# Fitting two helices to S-ribosylhomocysteine lyase

How does a small protein grip a surface that is part oily and part polar? On S-ribosylhomocysteine lyase from Actinomycetes, the site combines strands bearing valine, methionine and tryptophan with charged helical residues and loops that expose their backbone. A binder has to cover the nonpolar patches without cutting polar groups off from hydrogen-bond partners.

Target sequence: MKQSHDLDHRHVVPPYLRIVNEQTVPGTSQPVALWDFRVAQPNVSQVPGPVMHSLEHFLGTYVRQHHSTIMNVGPMGCMTGLYVWTVGPWSFDDLAGVIAAGLRSIEDADEVPLANVIQCGWAEHHSLEGVKELAARLLAERDQWGDPGPDAHEVSTADLRELSAGR

The starting binder, 66 residues forming two helices: SSEEYKEIVDMLQAAAESMKQEIKYFKEAEEESDGEAAEEYKQYLSKARAALKLLQEILKRMLAAS

Predicted complex (target, then binder):
Amino acid sequence: MKQSHDLDHRHVVPPYLRIVNEQTVPGTSQPVALWDFRVAQPNVSQVPGPVMHSLEHFLGTYVRQHHSTIMNVGPMGCMTGLYVWTVGPWSFDDLAGVIAAGLRSIEDADEVPLANVIQCGWAEHHSLEGVKELAARLLAERDQWGDPGPDAHEVSTADLRELSAGR
Amino acid sequence: SSEEYKEIVDMLQAAAESMKQEIKYFKEAEEESDGEAAEEYKQYLSKARAALKLLQEILKRMLAAS
């Protein structure tokens, strides 16, 4: 099985969309993949909590309504991106197109979907204006989503040993 | 690698549990609503249940192979 690995976060240039783990479903030819949609510079900035929460609601709702093989969209704990899980032969162009369409759907939204005390753990923890601003910035850089930066590379054992030595 | 296979299995298991909880909450929300809101919840639940079924089928295959 061919697999992608996490990048060394010190050398990436967001935004980008990239497979970080891909497996073949046993007994089939179908891949199952985990994608990194990185939207903020690791260790430098984070998406504000209300903005990320709103982004998750918009994209999560959009993919659920329009695509049956995008299984989940969820924020990273570090708040610098989202994980997307897919089943089937998703290309970069196809998934990036779906995410871009989901972001465009935010432009004319009057409210964050499912942002109420019944359906959301913290219904007031949202920012409609913040998520519109973030979506516009991500869309403006759409052509760069395939490029994690000129110095991007996968985490290596050598890098980890260097860090431990105080370099 | 076997480590990356296990990683994706673990993440899919966590996603399945999260989806079960999501479905539970939206089922309750649907039962407490009416009209267009209730219909919107029904459509979302239909798609969420289909996605969970697919995810569970994938997990069954992946766990059986490991």

Each round mutates the incumbent, the best design up to that point, and is judged against it. All structures and outcomes here are model predictions, untested by experiment.

## Round 1: E4→S and Y5→R

Early in the binder's first helix, E4 hydrogen-bonds to target H5 and N21, while Y5 rests against target Q23. With E4→S and Y5→R, the design ranks far lower. The model cannot place it reliably, so no contacts explain the drop.

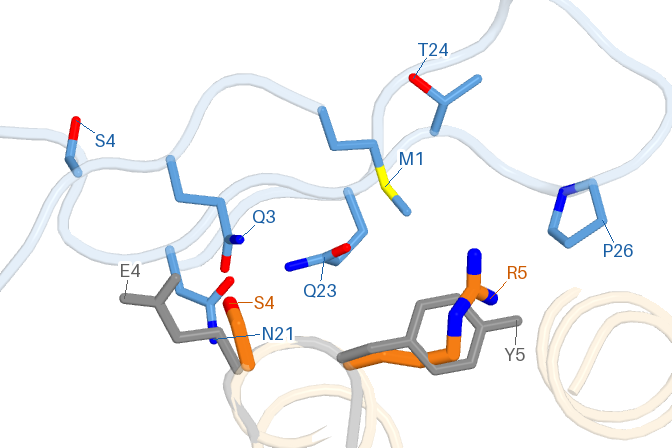
E4→S and Y5→R overlaid on the earlier pose near target Q3, N21 and Q23, with old side chains gray, new ones orange and target residues blue. Here and below, any dashes link polar atoms that lie close in one sampled model; the description keeps to bonds found in a majority of the models.

## Round 2: M19→Y and L55→K

M19→Y replaces a methionine grazing target R64 and M71, and L55→K a leucine grazing M71. Computed binding goes down. The tyrosine lies against R64, and the lysine hydrogen-bonds to M71's backbone. Burying a charge beside methionine may cost more than that bond repays.

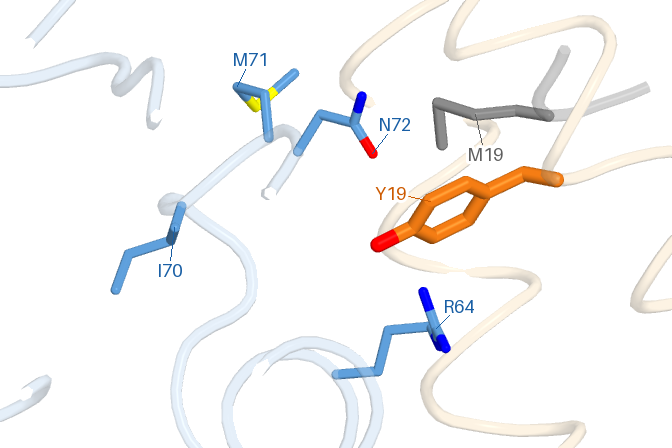
M19→Y with target R64, M71 and N72.

## Round 3: M11→A and L55→A

Binder M11 contacts target L34 and W85, while L55 only brushes target M71. Trimming both, M11→A and L55→A, is predicted to stabilize the complex, and this becomes the incumbent.

A11 still touches W85. Binder L12 and A15 now reach target M71, and M19 reaches target R64, although K47 loses a hydrogen bond. Less bulk may let the helices settle closer.

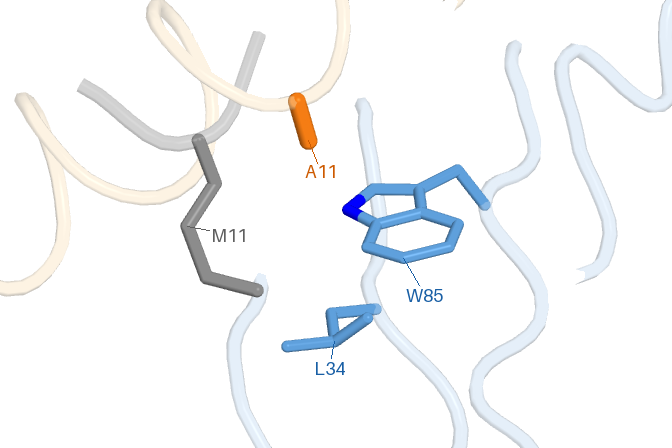
M11→A with target L34 and W85.

## Round 4: A15→S and R61→I

A15→S alters a contact with target M71 and N72. R61→I removes an arginine that touches target V25 and T28 and hydrogen-bonds to the P26 backbone. The ranking hardly moves, so the incumbent stays. Serine keeps M71, and isoleucine lies against V25 and P26, perhaps trading the bond for nonpolar contact.

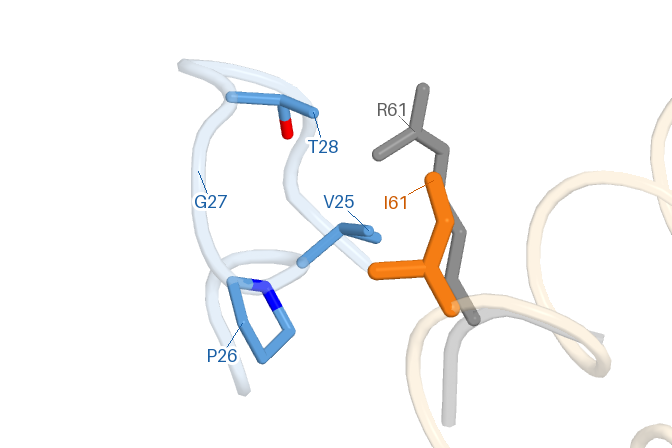
R61→I with target V25, P26 and T28.

## Round 5: E4→D and E7→G

Both binder glutamates hydrogen-bond to target N21, E4 through a backbone interaction. After E4→D and E7→G, the design is less likely to bind, by the model. Aspartate holds N21 and adds a bond to target S4, but glycine makes no lasting contact. That loss, or glycine's tendency to loosen helices, could be responsible.

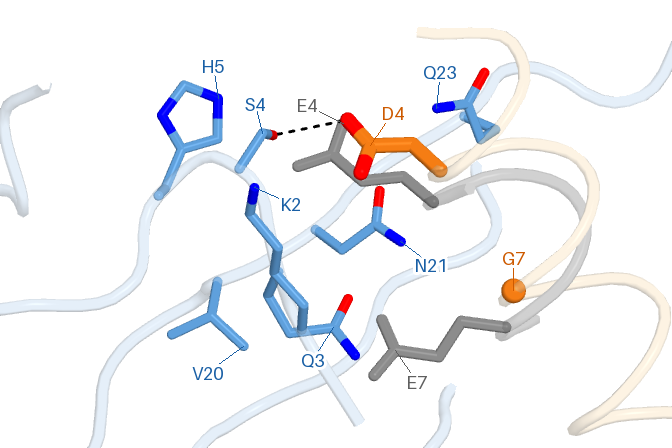
E4→D and E7→G with target S4, H5 and N21.

## Round 6: L12→W and R61→I

L12→W enlarges a leucine touching target M71, while R61→I again replaces the arginine at the target's V25–T28 loop. Computed binding falls sharply, and no dependable pose emerges. Since R61→I was tolerated in round 4, suspicion falls on the tryptophan's bulk.

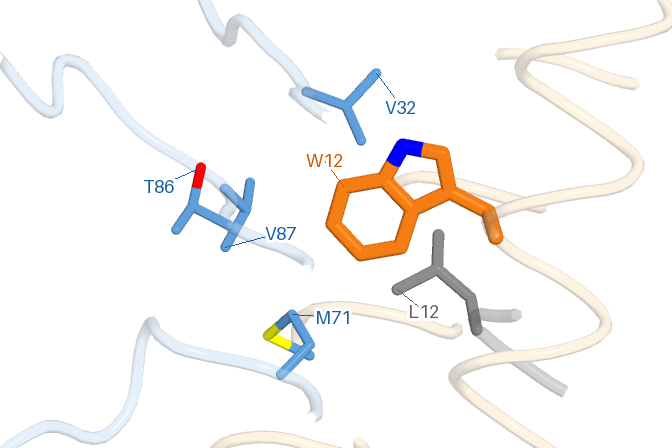
L12→W with target V32, M71 and V87.

## Round 7: I8→L and S18→H

Binder I8 sits among target N21, Q23 and V32, whereas S18 has no consistent partner. The variant with I8→L and S18→H ranks higher and takes over as incumbent.

Leucine keeps the same neighbors, and histidine hydrogen-bonds to target E56 and N72. The pose shifts: binder E7 leaves target N21 for Q3, A11 moves to target M1, and L12 meets target W85. Histidine's ring can both donate and accept hydrogen bonds, making it a plausible contributor, though neither mutation is tried alone.

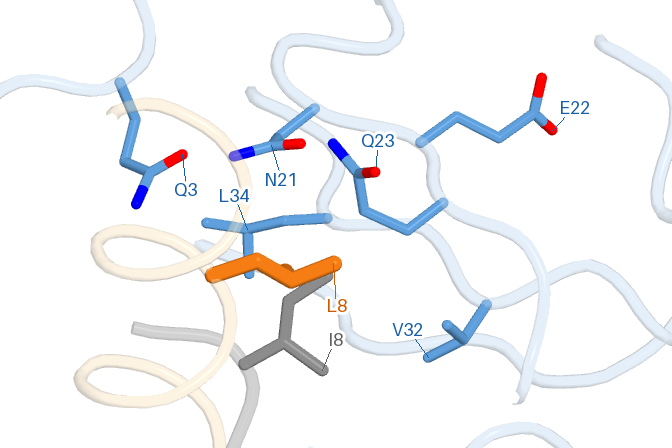
I8→L with target N21, Q23 and V32.

## Round 8: E32→A and M62→F

E32→A shortens a glutamate touching target I118, and M62→F replaces a methionine against target P26 and V32. The pair is predicted to destabilize the complex severely. Alanine loses I118, while phenylalanine leaves V32 and lies along target Q23, V25 and P26. Binder Y5 loses Q23, suggesting that the rigid ring displaces its neighbors.

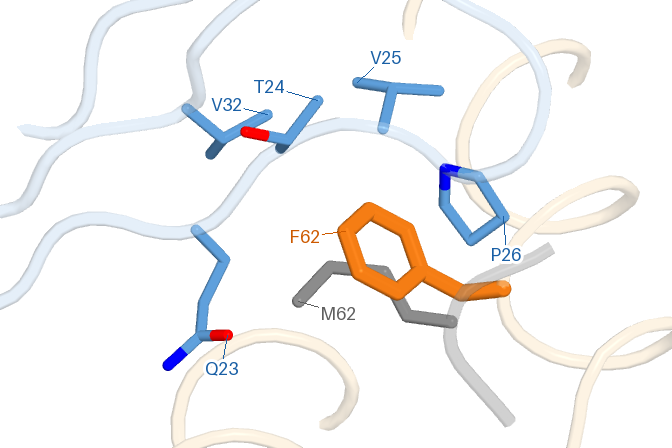
M62→F with target Q23, V25, P26 and V32.

## Round 9: E22→Q and Y25→F

Binder E22 forms a salt bridge with target R64, and Y25 touches target Q119. Together, E22→Q and Y25→F rank much lower. Phenylalanine moves to target I118, and glutamine keeps only a hydrogen bond to R64. Losing the charge pairing is a likely cost.

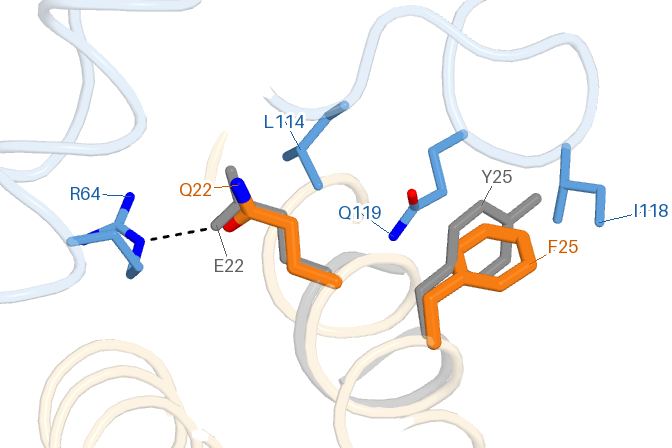
Y25→F and E22→Q with target R64, I118 and Q119, the old binder overlaid on the new pose.

## Round 10: A37→K and Y44→L

In the binder's second helix, A37 has no regular partner and Y44 leans on target R64. A37→K with Y44→L leaves computed binding about level, and the incumbent stands. Lysine pairs with target E111, and leucine contacts target T61, R64 and Q65. Losses at target M1 and Q3 may offset these gains.

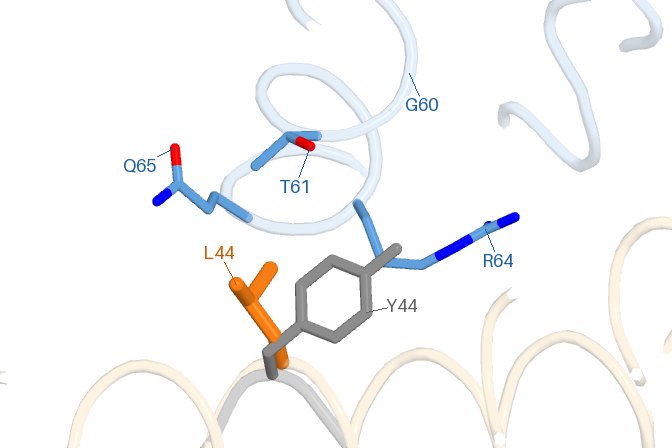
Y44→L with target T61, R64 and Q65.

## Round 11: Y5→R and M62→F

Y5→R removes the ring against target Q23, and M62→F the methionine against target P26 and V32. By the model, binding becomes far less likely. The pose shifts, arginine scarcely reaches Q23, phenylalanine again misses V32, and binder E4 and L8 lose target N21. Both mutations have appeared in earlier large drops, so either could be at fault.

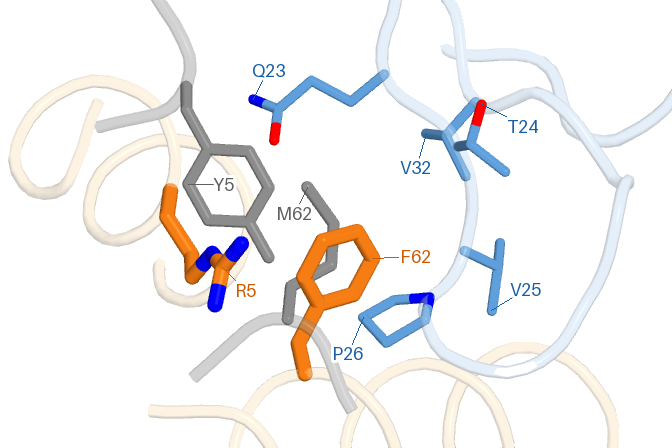
M62→F and Y5→R with target Q23, P26 and V32.

## Round 12: E7→S and L54→G

Binder E7 hydrogen-bonds to target Q3, and L54 covers target M71. With E7→S and L54→G, the design drops far down the ranking and its placement is uncertain. Glycine presumably uncovers the methionine and weakens the helix, but the serine may also matter.

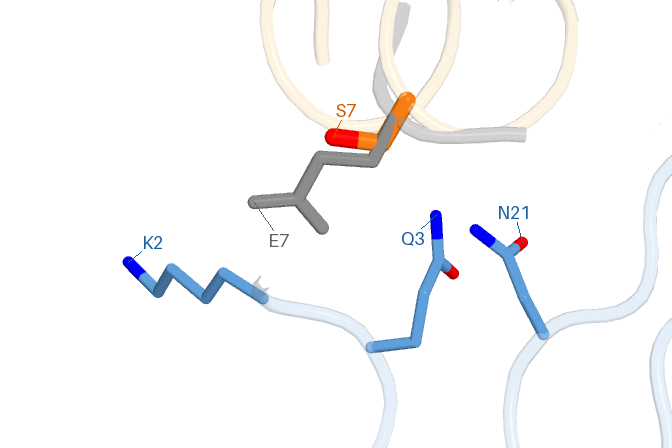
E7→S overlaid on the earlier pose near target K2, Q3 and N21.

## Round 13: L12→W and K47→Y

L12→W changes a leucine now touching target W85, and K47→Y a lysine bonded to the backbone of target Q65. Computed binding goes down steeply, with no trustworthy pose. This echoes round 6 and suggests limited room at position 12, although the lysine's bond may count too.

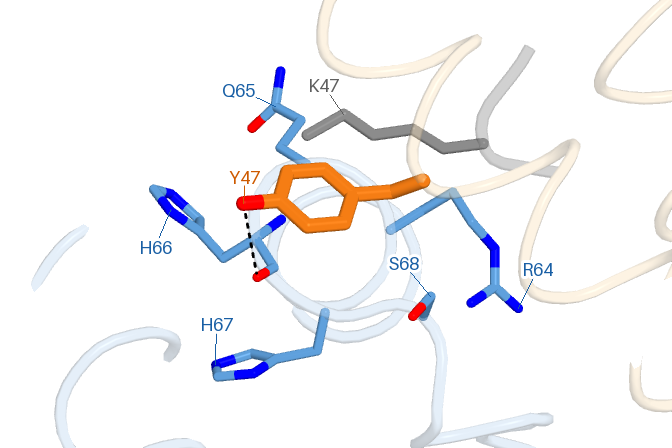
K47→Y with target R64, Q65 and H66.

## Round 14: Y25→F and Y44→L

Y25→F and Y44→L replace the tyrosines touching target Q119 and R64, respectively. The model finds this design more likely to bind, making it the incumbent.

Phenylalanine settles against target L114, a good nonpolar match, and leucine spans target T61, R64 and Q65. Binder H18 gains target P75, and M19 gains target W85. Neither mutation earns the credit alone, but the tolerance of F25 here points to E22→Q as the likelier problem in round 9.

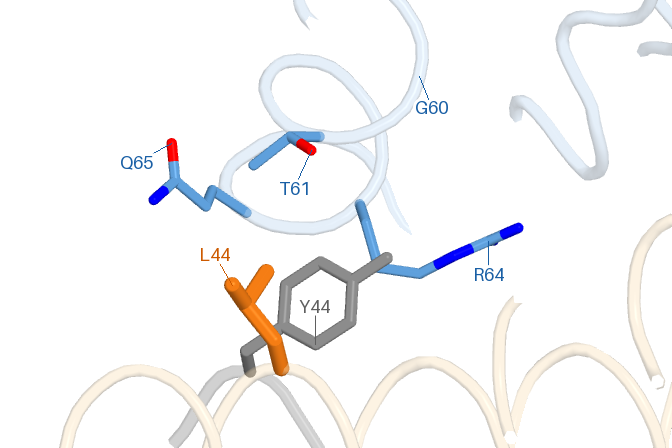
Y44→L with target T61, R64 and Q65.

## Round 15: E7→L and E22→Y

Binder E7 now hydrogen-bonds to target Q3 and S4, while E22 pairs with target R64. E7→L and E22→Y are predicted to destabilize the complex greatly, and the model finds no convincing arrangement. Neither replacement offers a carboxylate, which may leave those polar groups poorly served.

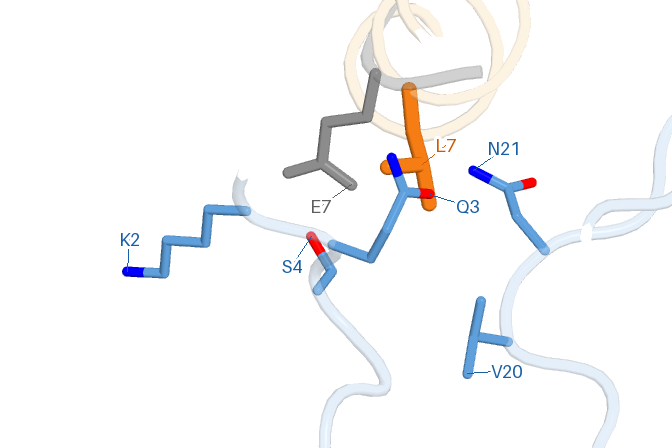
E7→L overlaid on the earlier pose near target Q3, S4 and N21.

## Round 16: A29→L and A51→N

A29→L enlarges an alanine skimming target L114 and V117, and A51→N one skimming target R64 and M71. The result ranks far below the incumbent. Leucine finds no lasting partner, asparagine touches target S68, and binder H18 loses its bond to target E56. The added bulk may push the helices out of place.

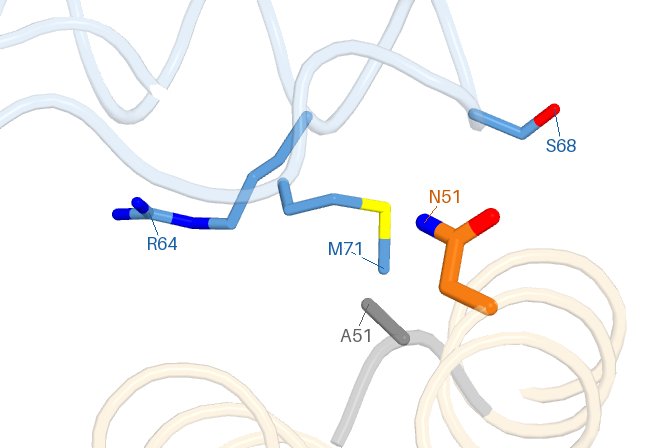
A51→N with target R64, S68 and M71.

## Round 17: Y41→F and K47→S

Binder Y41 contacts target L114, while K47 lies along target R64 and bonds to the Q65 backbone. Y41→F and K47→S send computed binding sharply down. Phenylalanine only skims L114, serine bonds to the R64 backbone instead, and distant E7 loses bonds to target Q3 and S4. The local changes do not readily explain so large a drop.

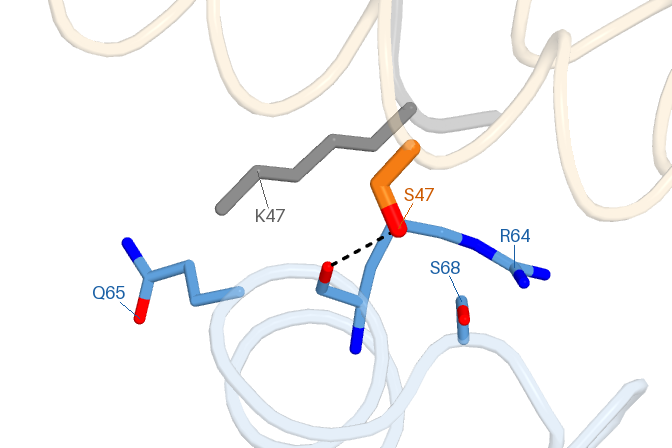
K47→S with target R64, Q65 and S68.

## Round 18: E28→R and A55→S

E28→R reverses a charge beside target V117, and A55→S adds a hydroxyl beside target W85. The predicted stability is essentially unchanged, so neither is kept. Both contacts survive, and arginine adds a bond to V117's backbone, perhaps balanced by binder M19 losing W85.

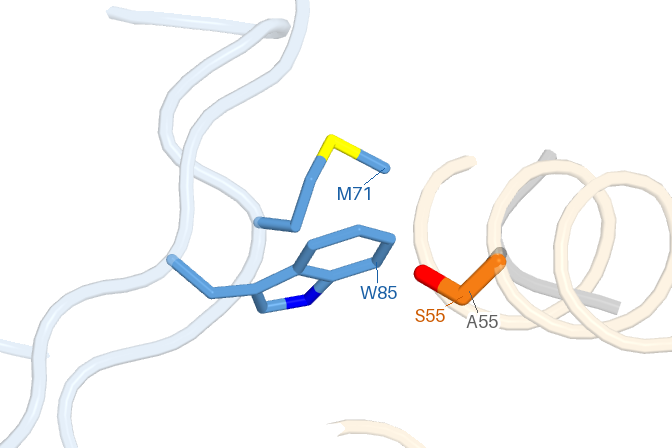
A55→S with target M71 and W85.

## Round 19: A11→E and R61→P

Binder A11 touches target M1, and R61 lies against target V25 and P26, bonding to the latter's backbone. A11→E with R61→P ranks lower. Glutamate has no consistent contact, proline hardly reaches the loop, and binder M62 loses target V32. Proline probably disturbs the helix, though the new charge may contribute.

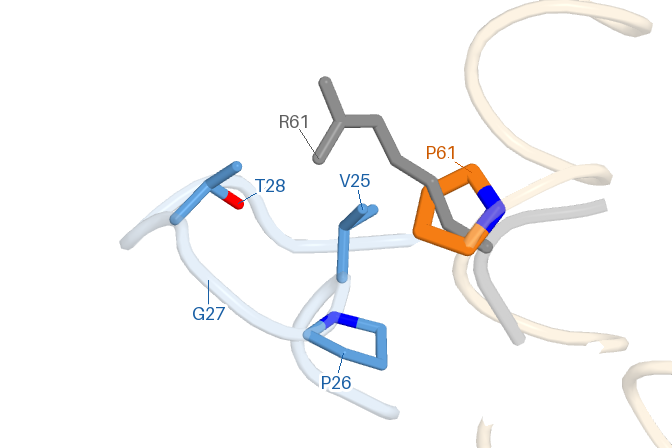
R61→P with target V25, P26 and T28.

## What this target wants

The best design is that of round 14, carrying I8→L, M11→A, S18→H, Y25→F, Y44→L and L55→A. It ranks far above the start, with a confidently predicted interface.

Its sequence: SSEEYKELVDALQAAAEHMKQEIKFFKEAEEESDGEAAEEYKQLLSKARAALKLAQEILKRMLAAS

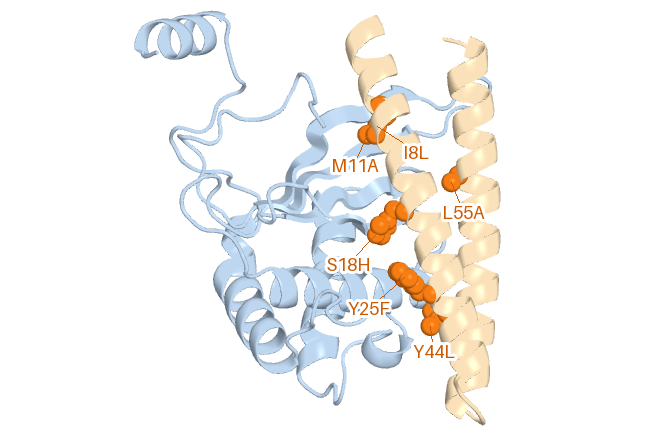
The final complex, with the target pale blue, the binder pale orange and side chains that differ from the start as orange spheres.

The predictions favor moderately sized nonpolar side chains over the target's strands: binder L8 and M62 at V32, L12 and M19 at W85, L54 at M71, and I58 at V25 and V87. Small residues suit binder positions 11 and 55. Binder F25, F26 and Y41 cover target L114, while L44 fits against target T61, R64 and Q65.

Around this core, the model favors matched polar partners: binder E22 with target R64, H18 with target E56 and N72, and K47 with the target's Q65 backbone. Binder E4, Y5 and E7 hold the target's N-terminal segment and its N21–Q23 strand.

Because mutations came in pairs, the warnings are inferences. The predictions argue against tryptophan at binder position 12, phenylalanine at 62, arginine at 5, enlarging 29 and 51 together, giving up E7, E22 or K47, and putting glycine or proline into the helices.